Side-chain replacements in a nanobody against a tetratricopeptide repeat protein

The target is a tetratricopeptide repeat protein from Cyanophyceae, with the sequence: AIKINPNYSDAYYNWGNARSTLGDKKGAIEDYSQAIKINPNYSDAYYNWGNARSTLGDKKGAIEDFQKAADLYKKQGKTADYTDAINRVKKLQ

The starting nanobody, numbered sequentially rather than by an antibody scheme, is: QVQLVESGGGSVQAGGSLRLSCAASGSTSNIVRLAWFRQAPGKGREGVAVIDSRPFYRDAVKGRFTISQDNAKNTLYLQMNSLKPEDTAMYYCAAQTSSSSGPFGFNERTKDYWGQGTQVTVSS

Predicted structure:
Amino acid sequence: AIKINPNYSDAYYNWGNARSTLGDKKGAIEDYSQAIKINPNYSDAYYNWGNARSTLGDKKGAIEDFQKAADLYKKQGKTADYTDAINRVKKLQ
Amino acid sequence: QVQLVESGGGSVQAGGSLRLSCAASGSTSNIVRLAWFRQAPGKGREGVAVIDSRPFYRDAVKGRFTISQDNAKNTLYLQMNSLKPEDTAMYYCAAQTSSSSGPFGFNERTKDYWGQGTQVTVSS
Repeated sequence: AIKINPNYSDAYYNWGNARSTLGDKKGAIEDYSQAIKINPNYSDAYYNWGNARSTLGDKKGAIEDFQKAADLYKKQGKTADYTDAINRVKKLQ
Repeated sequence: QVQLVESGGGSVQAGGSLRLSCAASGSTSNIVRLAWFRQAPGKGREGVAVIDSRPFYRDAVKGRFTISQDNAKNTLYLQMNSLKPEDTAMYYCAAQTSSSSGPFGFNERTKDYWGQGTQVTVSS
């Protein structure tokens, strides 16, 4: 069993990216959800959650995820990432 | 900034084995993830295996393929056993540096590096 500790959110995030790369989008979503549970401000995890949901055909869910990522990127001063996330929202509309 | 060159492809009968190699050069110290992808004619490119802190495999290849690396030689390997005709594809090596964010092949923000590919053909 995987132990949860305060800095483990990056591990779940990276596991999610690996599973997404390999086509396991549902497994990736589970991993991103765990990363977010540990770190609710994990902007990249929301972004990649949106990617996974978009690939599964859940456009509405993906828009919500990308918008959350955009809000976090803005608060974090990550202007380029913010712009990219907003463009993803626009492309899905 | 990172160059990847695959080798080891070829033609083999079903049930046979091949070992693919991927030589990395350039700014290799920044590489944090490596992967093998494959693309059959008329199909999309799909991930086969990813190595990060540990290996991950597409379900279709689990138990048959093994991803490994030799950090001293900057080389990634894919040992492919029990090959099937459906494994026929162009196989690509891919790398991500520390500036990357997200899965391989997602979009332009992931800044993936790709090799030219090596053909694997499995006859029945």

All structures, and all gains, losses and ties in binding, are computed rather than measured.

With the starting design as the reference, F104Y in CDR3 decreases predicted affinity. Binder F104 rests against target T21 and hydrogen bonds to it through the backbone. The tyrosine lies against target Y47 instead, and the nanobody shifts, separating its P103 from target N17 and S20 and its R109 from target D44. The added hydroxyl seems poorly accommodated where the phenyl ring sits.

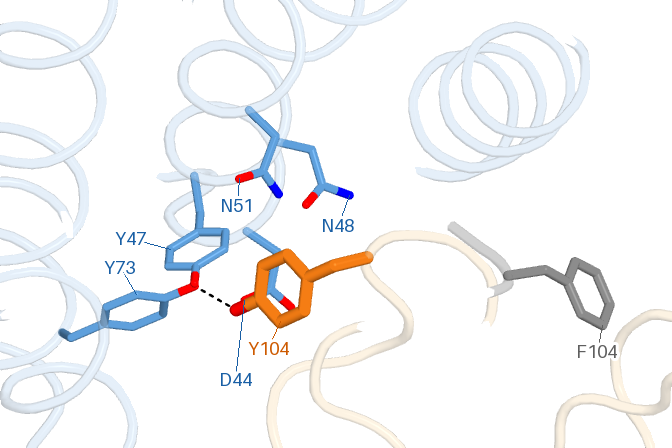
F104Y near target Y47, N48 and N51, with the earlier binder overlaid on the new pose, the old side chain gray, the new one orange and target residues blue. Throughout, dashed lines are the polar contacts of just the one model drawn; a bond that most other predictions lack is treated as absent in the text.

The CDR3 variant P103N scores far below the reference. Binder P103 nestles against N17, S20 and T21 on a target helix, whereas the asparagine variant cannot be placed reliably. Proline offers a compact nonpolar ring and restrains the backbone, and a flexible polar residue probably gives up both advantages.

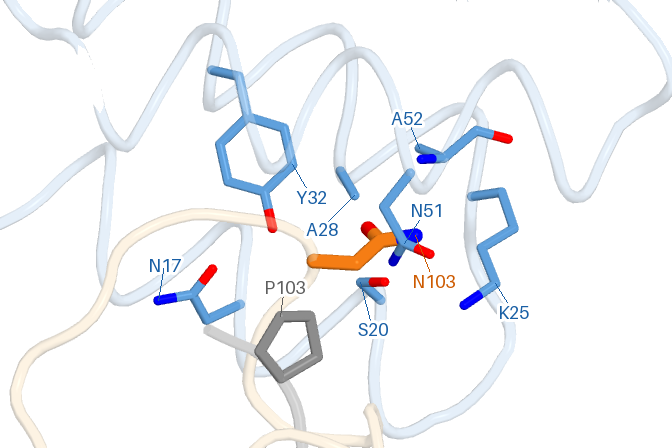
P103N superimposed on the reference pose, near target N17, S20 and Y32.

Combining F56L in CDR2 with F104E in CDR3 sharply decreases predicted affinity. In the reference, binder F56 covers target W15 and A18 while F104 meets target T21; the variant has no dependable binding geometry. Losing aromatic surface at both patches is a plausible cause, though the cost cannot be divided between the replacements.

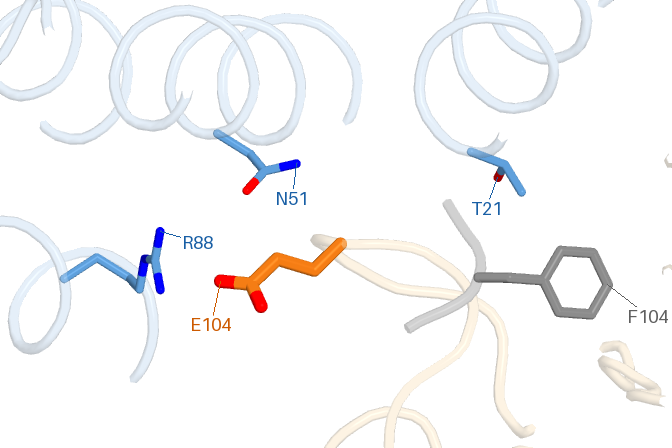
F104E superimposed on the reference pose, near target T21, N51 and R88.

N107D and R109E, both in CDR3, together score far below the reference. Binder R109 forms salt bridges with target D44 and D81, lies along Y47 and hydrogen bonds to Y73, but glutamate holds no lasting contact. As the pose moves, binder position 107 trades a glancing contact with target Y47 for one with T21, and binder P103 and F104 lose part of their hold. The acidic target patch likely repels the added negative charge.

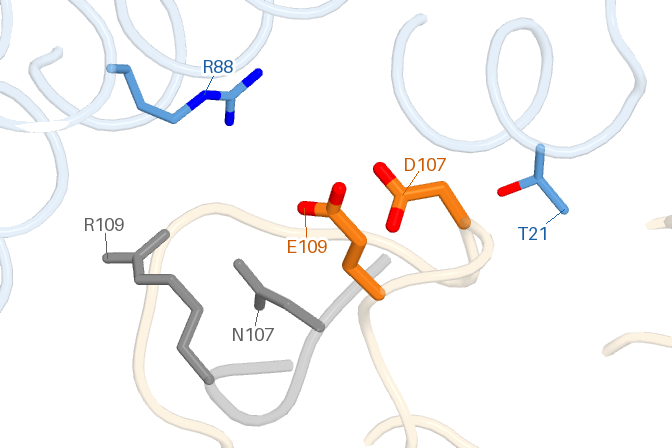
R109E and N107D with target T21 and R88, the earlier binder overlaid on the new pose.

With R54K in CDR2 and G102S in CDR3, predicted affinity decreases steeply. Binder R54 only grazes target W15, and G102 lightly touches target Y13, N17 and N48, yet no reliable complex emerges for the variant. These faint contacts explain little. Since lysine preserves the charge, a need for glycine's small size or flexibility is one possibility.

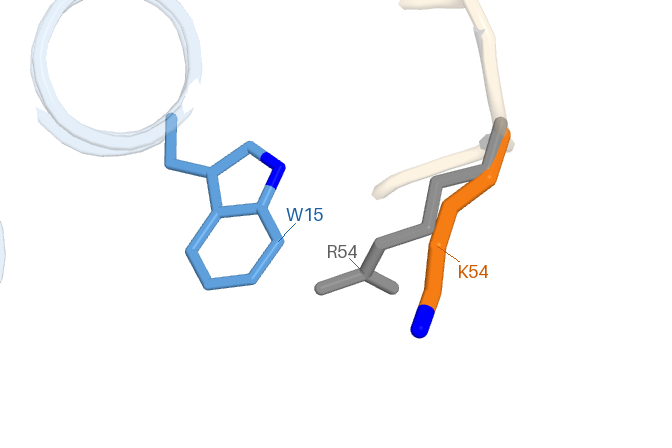
R54K superimposed on the reference pose, beside target W15.

A variant pairing R33S in CDR1 with R109N in CDR3 scores far below the reference. Its position on the target is uncertain. Binder R33 merely brushes target N14 in the reference, so suspicion falls mainly on position 109, where a short, neutral asparagine cannot reproduce the salt bridges to target D44 and D81.

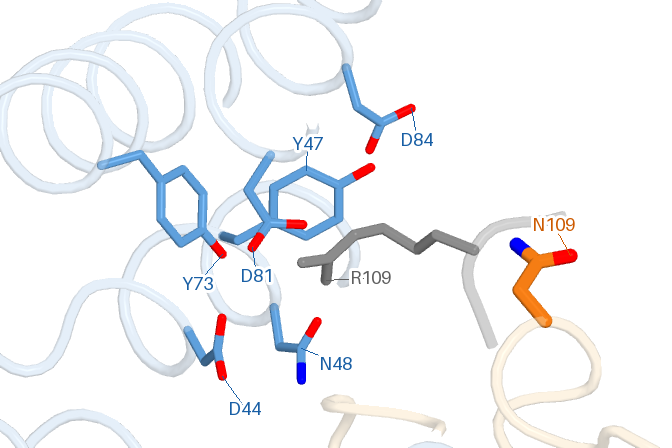
R109N superimposed on the reference pose, near target D44, Y47, Y73 and D81.

The neighbouring replacements P103S and F104S greatly decrease predicted affinity. The original rings together cover target N17, S20 and T21, and with serines no convincing pose is found. Small hydroxyl side chains presumably supply too little nonpolar surface for this helix face and may also loosen the loop.

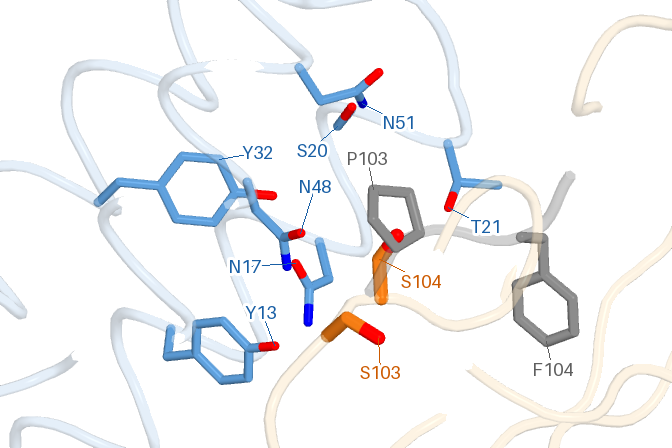
P103S and F104S superimposed on the reference pose, near target N17, S20 and T21.

S101R with F104I, both in CDR3, scores far below the reference. Binder S101 originally hydrogen bonds to target Y13 and F104 engages target T21, but the variant's contacts cannot be assigned with confidence. Branched isoleucine may be a poor substitute for a flat ring, although this variant alone cannot separate its effect from the arginine's.

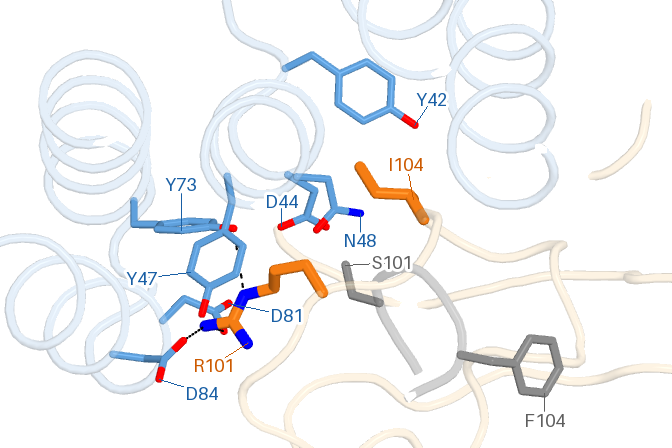
S101R and F104I with target D44, Y47, Y73 and D81.

S53D in CDR2 with S101R in CDR3 increases predicted affinity, and this variant becomes the reference. Where binder S101 hydrogen bonds to target Y13, R101 makes backbone hydrogen bonds to Y13 and N48 and extends to form salt bridges with D44 and D81, despite the nearby positive charge of target K78. Binder D53 skims target W15, whereas S53 has no persistent partner. The added charge pairing is the likelier source of the gain, and it suggests that F104I was the liability in the preceding variant.

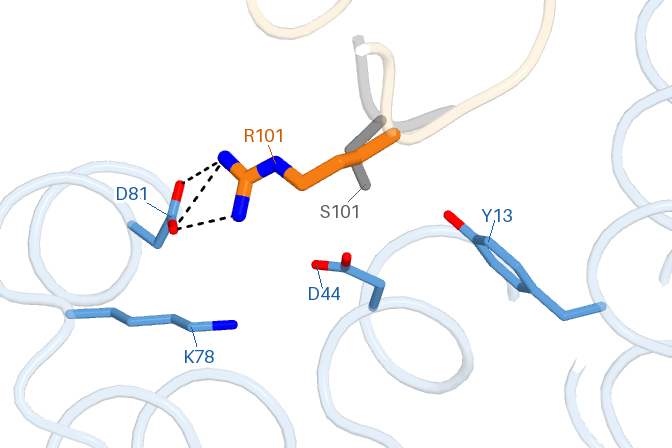
S101R with target Y13, D44, K78 and D81.

On this new reference, G102D causes a large decrease in predicted affinity. The glycine lies close to target Y13, N17 and N48, while the aspartate finds no stable partner and the nanobody moves. Binder R33 gains a hydrogen bond to target N14, but R101 loses its salt bridge to target D81, P103 leaves target S20, and F104 loses its backbone bond to target T21. A side chain here appears to disturb the loop on both sides.

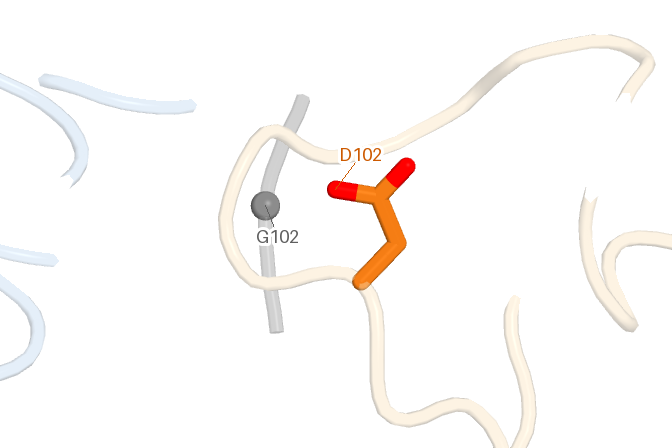
G102D, with the earlier binder overlaid on the new pose.

P103R scores below the reference. The arginine abandons proline's site on target N17, S20 and T21, forming salt bridges with target D44 and D81 and a backbone hydrogen bond to Y13. In the shifted pose, binder F104 moves to target D44 and N48, binder F106 meets target T21, and binder R101 loses its bonds to target Y13 and D44. The new arginine thus seems to take over an existing role at the cost of the proline's fit.

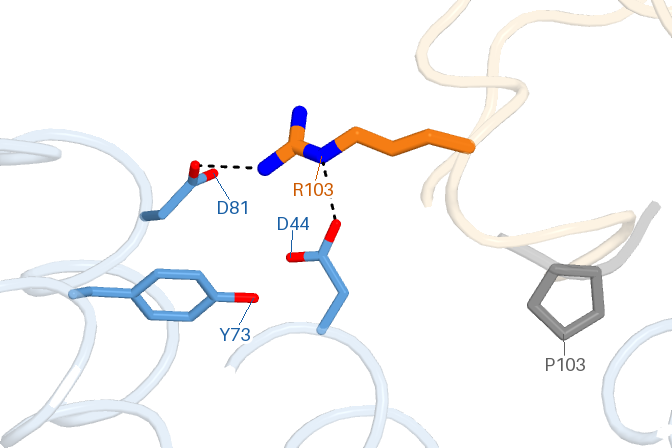
P103R near target D44, Y73 and D81, with the earlier binder overlaid on the new pose.

When G102I and F106Q are made together in CDR3, predicted affinity decreases. Binder I102 gains packing against target Y47, but Q106 keeps only a slight touch on target N51, where phenylalanine leans on both N51 and R88. Binder P103 also loses its packing on target T21, N107 its hydrogen bond to target Y47, and R109 its salt bridge to target D44. These losses apparently outweigh the new packing and an added bond from binder R33 to target N14.

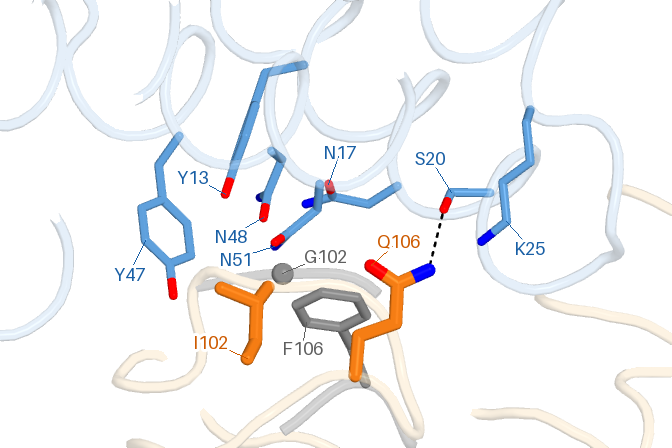
G102I and F106Q with target Y13, N17, Y47 and N51.

G102Q on its own scores far below the reference. Glycine's close approach to target Y13, N17 and N48 gives way to a complex with no well-defined arrangement. Serine, aspartate, isoleucine and glutamine have each appeared here in poorer variants, which points to a constraint of space or backbone shape more than of polarity.

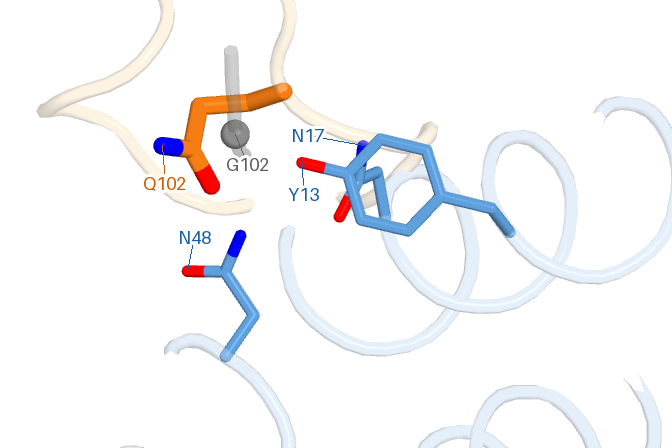
G102Q superimposed on the reference pose, near target Y13, N17 and N48.

F106E on its own increases predicted affinity and is carried forward into the reference. The binder exchanges phenylalanine's packing on target N51 and R88 for a salt bridge with target K25, while binder N107 loses its hydrogen bond to target Y47. A complementary charge appears to be worth more here than an aromatic ring. The similarly sized glutamine tried earlier cannot form this ion pair, though G102I confounds that comparison.

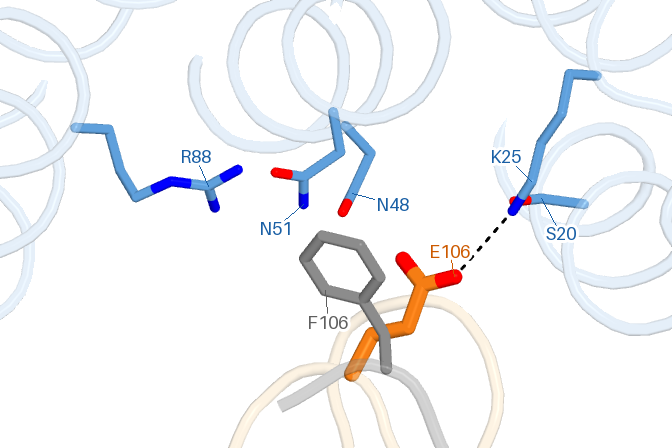
F106E with target S20, K25, N51 and R88.

T110S in CDR3 leaves predicted affinity essentially unchanged and is not retained. Neither threonine nor serine maintains contact with the target, so the missing methyl group probably matters little to the interface.

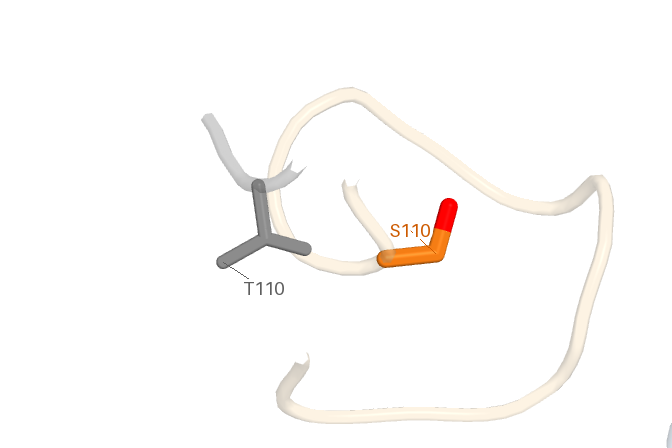
T110S, with the earlier binder overlaid on the new pose.

The CDR3 variant E108D scores about level with the reference, which stays in place. Binder E108 has no consistent partner, and the shorter aspartate, carrying the same charge, makes only marginal contact with target R88.

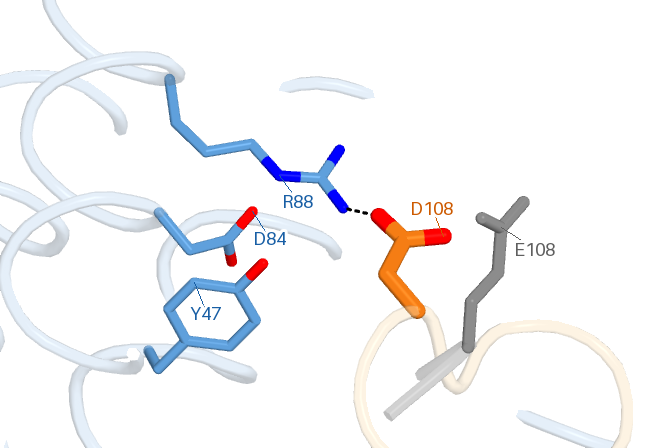
E108D with target Y47, D84 and R88.

Making E108D and T110S together produces no appreciable change in predicted affinity, and neither is adopted. Both binder positions lack sustained target contact before and after, consistent with their tolerance of conservative replacements.

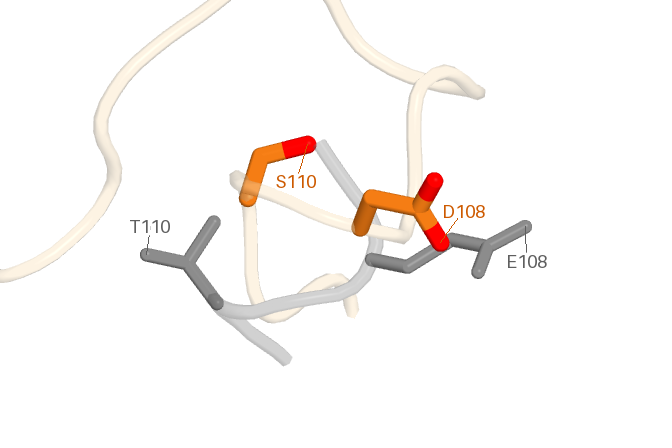
The binder replacements E108D and T110S.

R33V in CDR1 with D52N in CDR2 scores above the reference, and both are kept. Valine gives up the hydrogen bond that binder R33 makes to target N14 in the current reference. Binder position 52, which as aspartate just reaches target N14, as asparagine also brushes W15 and A18. A neutral amide may suit this partly nonpolar surface better, but such light contacts do not clearly explain the gain, and neither replacement is tested alone.

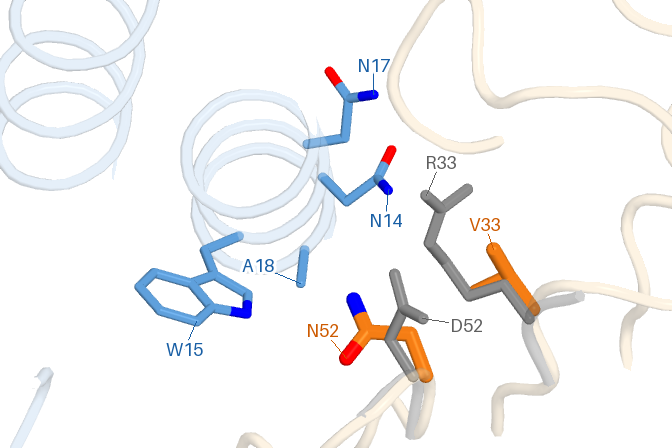
D52N and R33V with target N14, W15, N17 and A18.

With D53S in CDR2 and R109L in CDR3, predicted affinity decreases, and the reference stands. Binder S53 keeps a hydrogen bond to target W15, but both it and binder R54 cease to pack against that ring. Binder L109 lies against target D81 and D84, without arginine's salt bridges to D44 and D81 or its contacts with Y47 and Y73. A nonpolar side chain among carboxylates is probably unfavourable, and new contacts from binder P103 to target N48 and binder E106 to target R88 do not make up the difference.

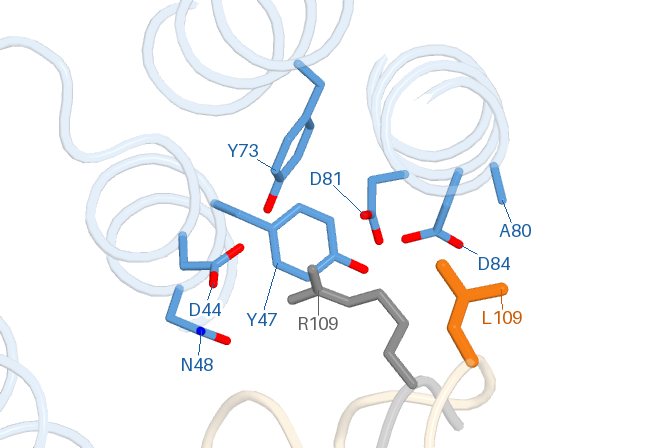
R109L with target D44, Y47, Y73, D81 and D84.

The best design overall carries R33V, D52N, S53D, S101R and F106E. It scores far above the starting nanobody, and its interface is modelled with confidence. Its sequence is: QVQLVESGGGSVQAGGSLRLSCAASGSTSNIVVLAWFRQAPGKGREGVAVINDRPFYRDAVKGRFTISQDNAKNTLYLQMNSLKPEDTAMYYCAAQTSSSRGPFGENERTKDYWGQGTQVTVSS

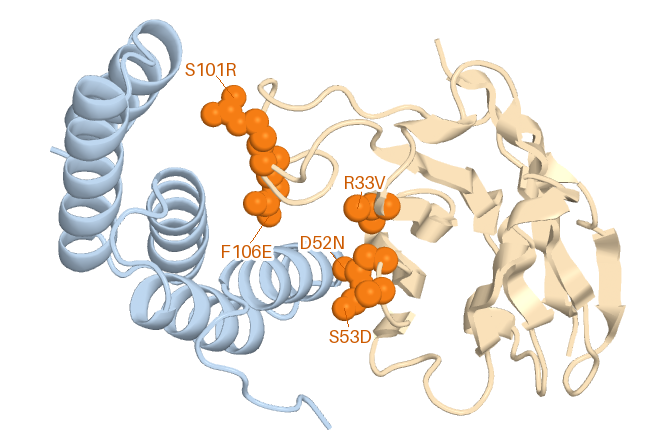
The whole final complex, with the target pale blue, the binder pale orange and the side chains that differ from the start as orange spheres.

For this target, the predictions favour a CDR3 that places complementary charges around a closely fitting core. Arginines at binder positions 101 and 109 share the acidic patch of target D44 and D81, with R109 also engaging target Y47 and Y73. Glutamate at binder position 106, the only gain traced to a single replacement, pairs with target K25 and hydrogen bonds to S20. The core is best left as glycine at 102, proline at 103 and phenylalanine at 104, which fit the loop against the target helix bearing N17, S20 and T21.

Beside this loop, the favoured design presents nonpolar side chains to the same helix: binder F37 on target T21, V50 on target A18, T21 and L22, and F56 on target W15, A18 and R19. Binder D53 and R54 lie against target W15, and binder R58 hydrogen bonds to the backbone of target L22. These roles rest mainly on the modelled structure, since none of these positions is varied alone. Neutral residues at binder positions 33 and 52 are preferred as a pair, while conservative changes at 108 and 110 make little difference. The predictions argue against adding a side chain at binder position 102, exchanging the rings at 103 or 104 even for something as similar as tyrosine at 104, and putting an acidic or uncharged residue at 109.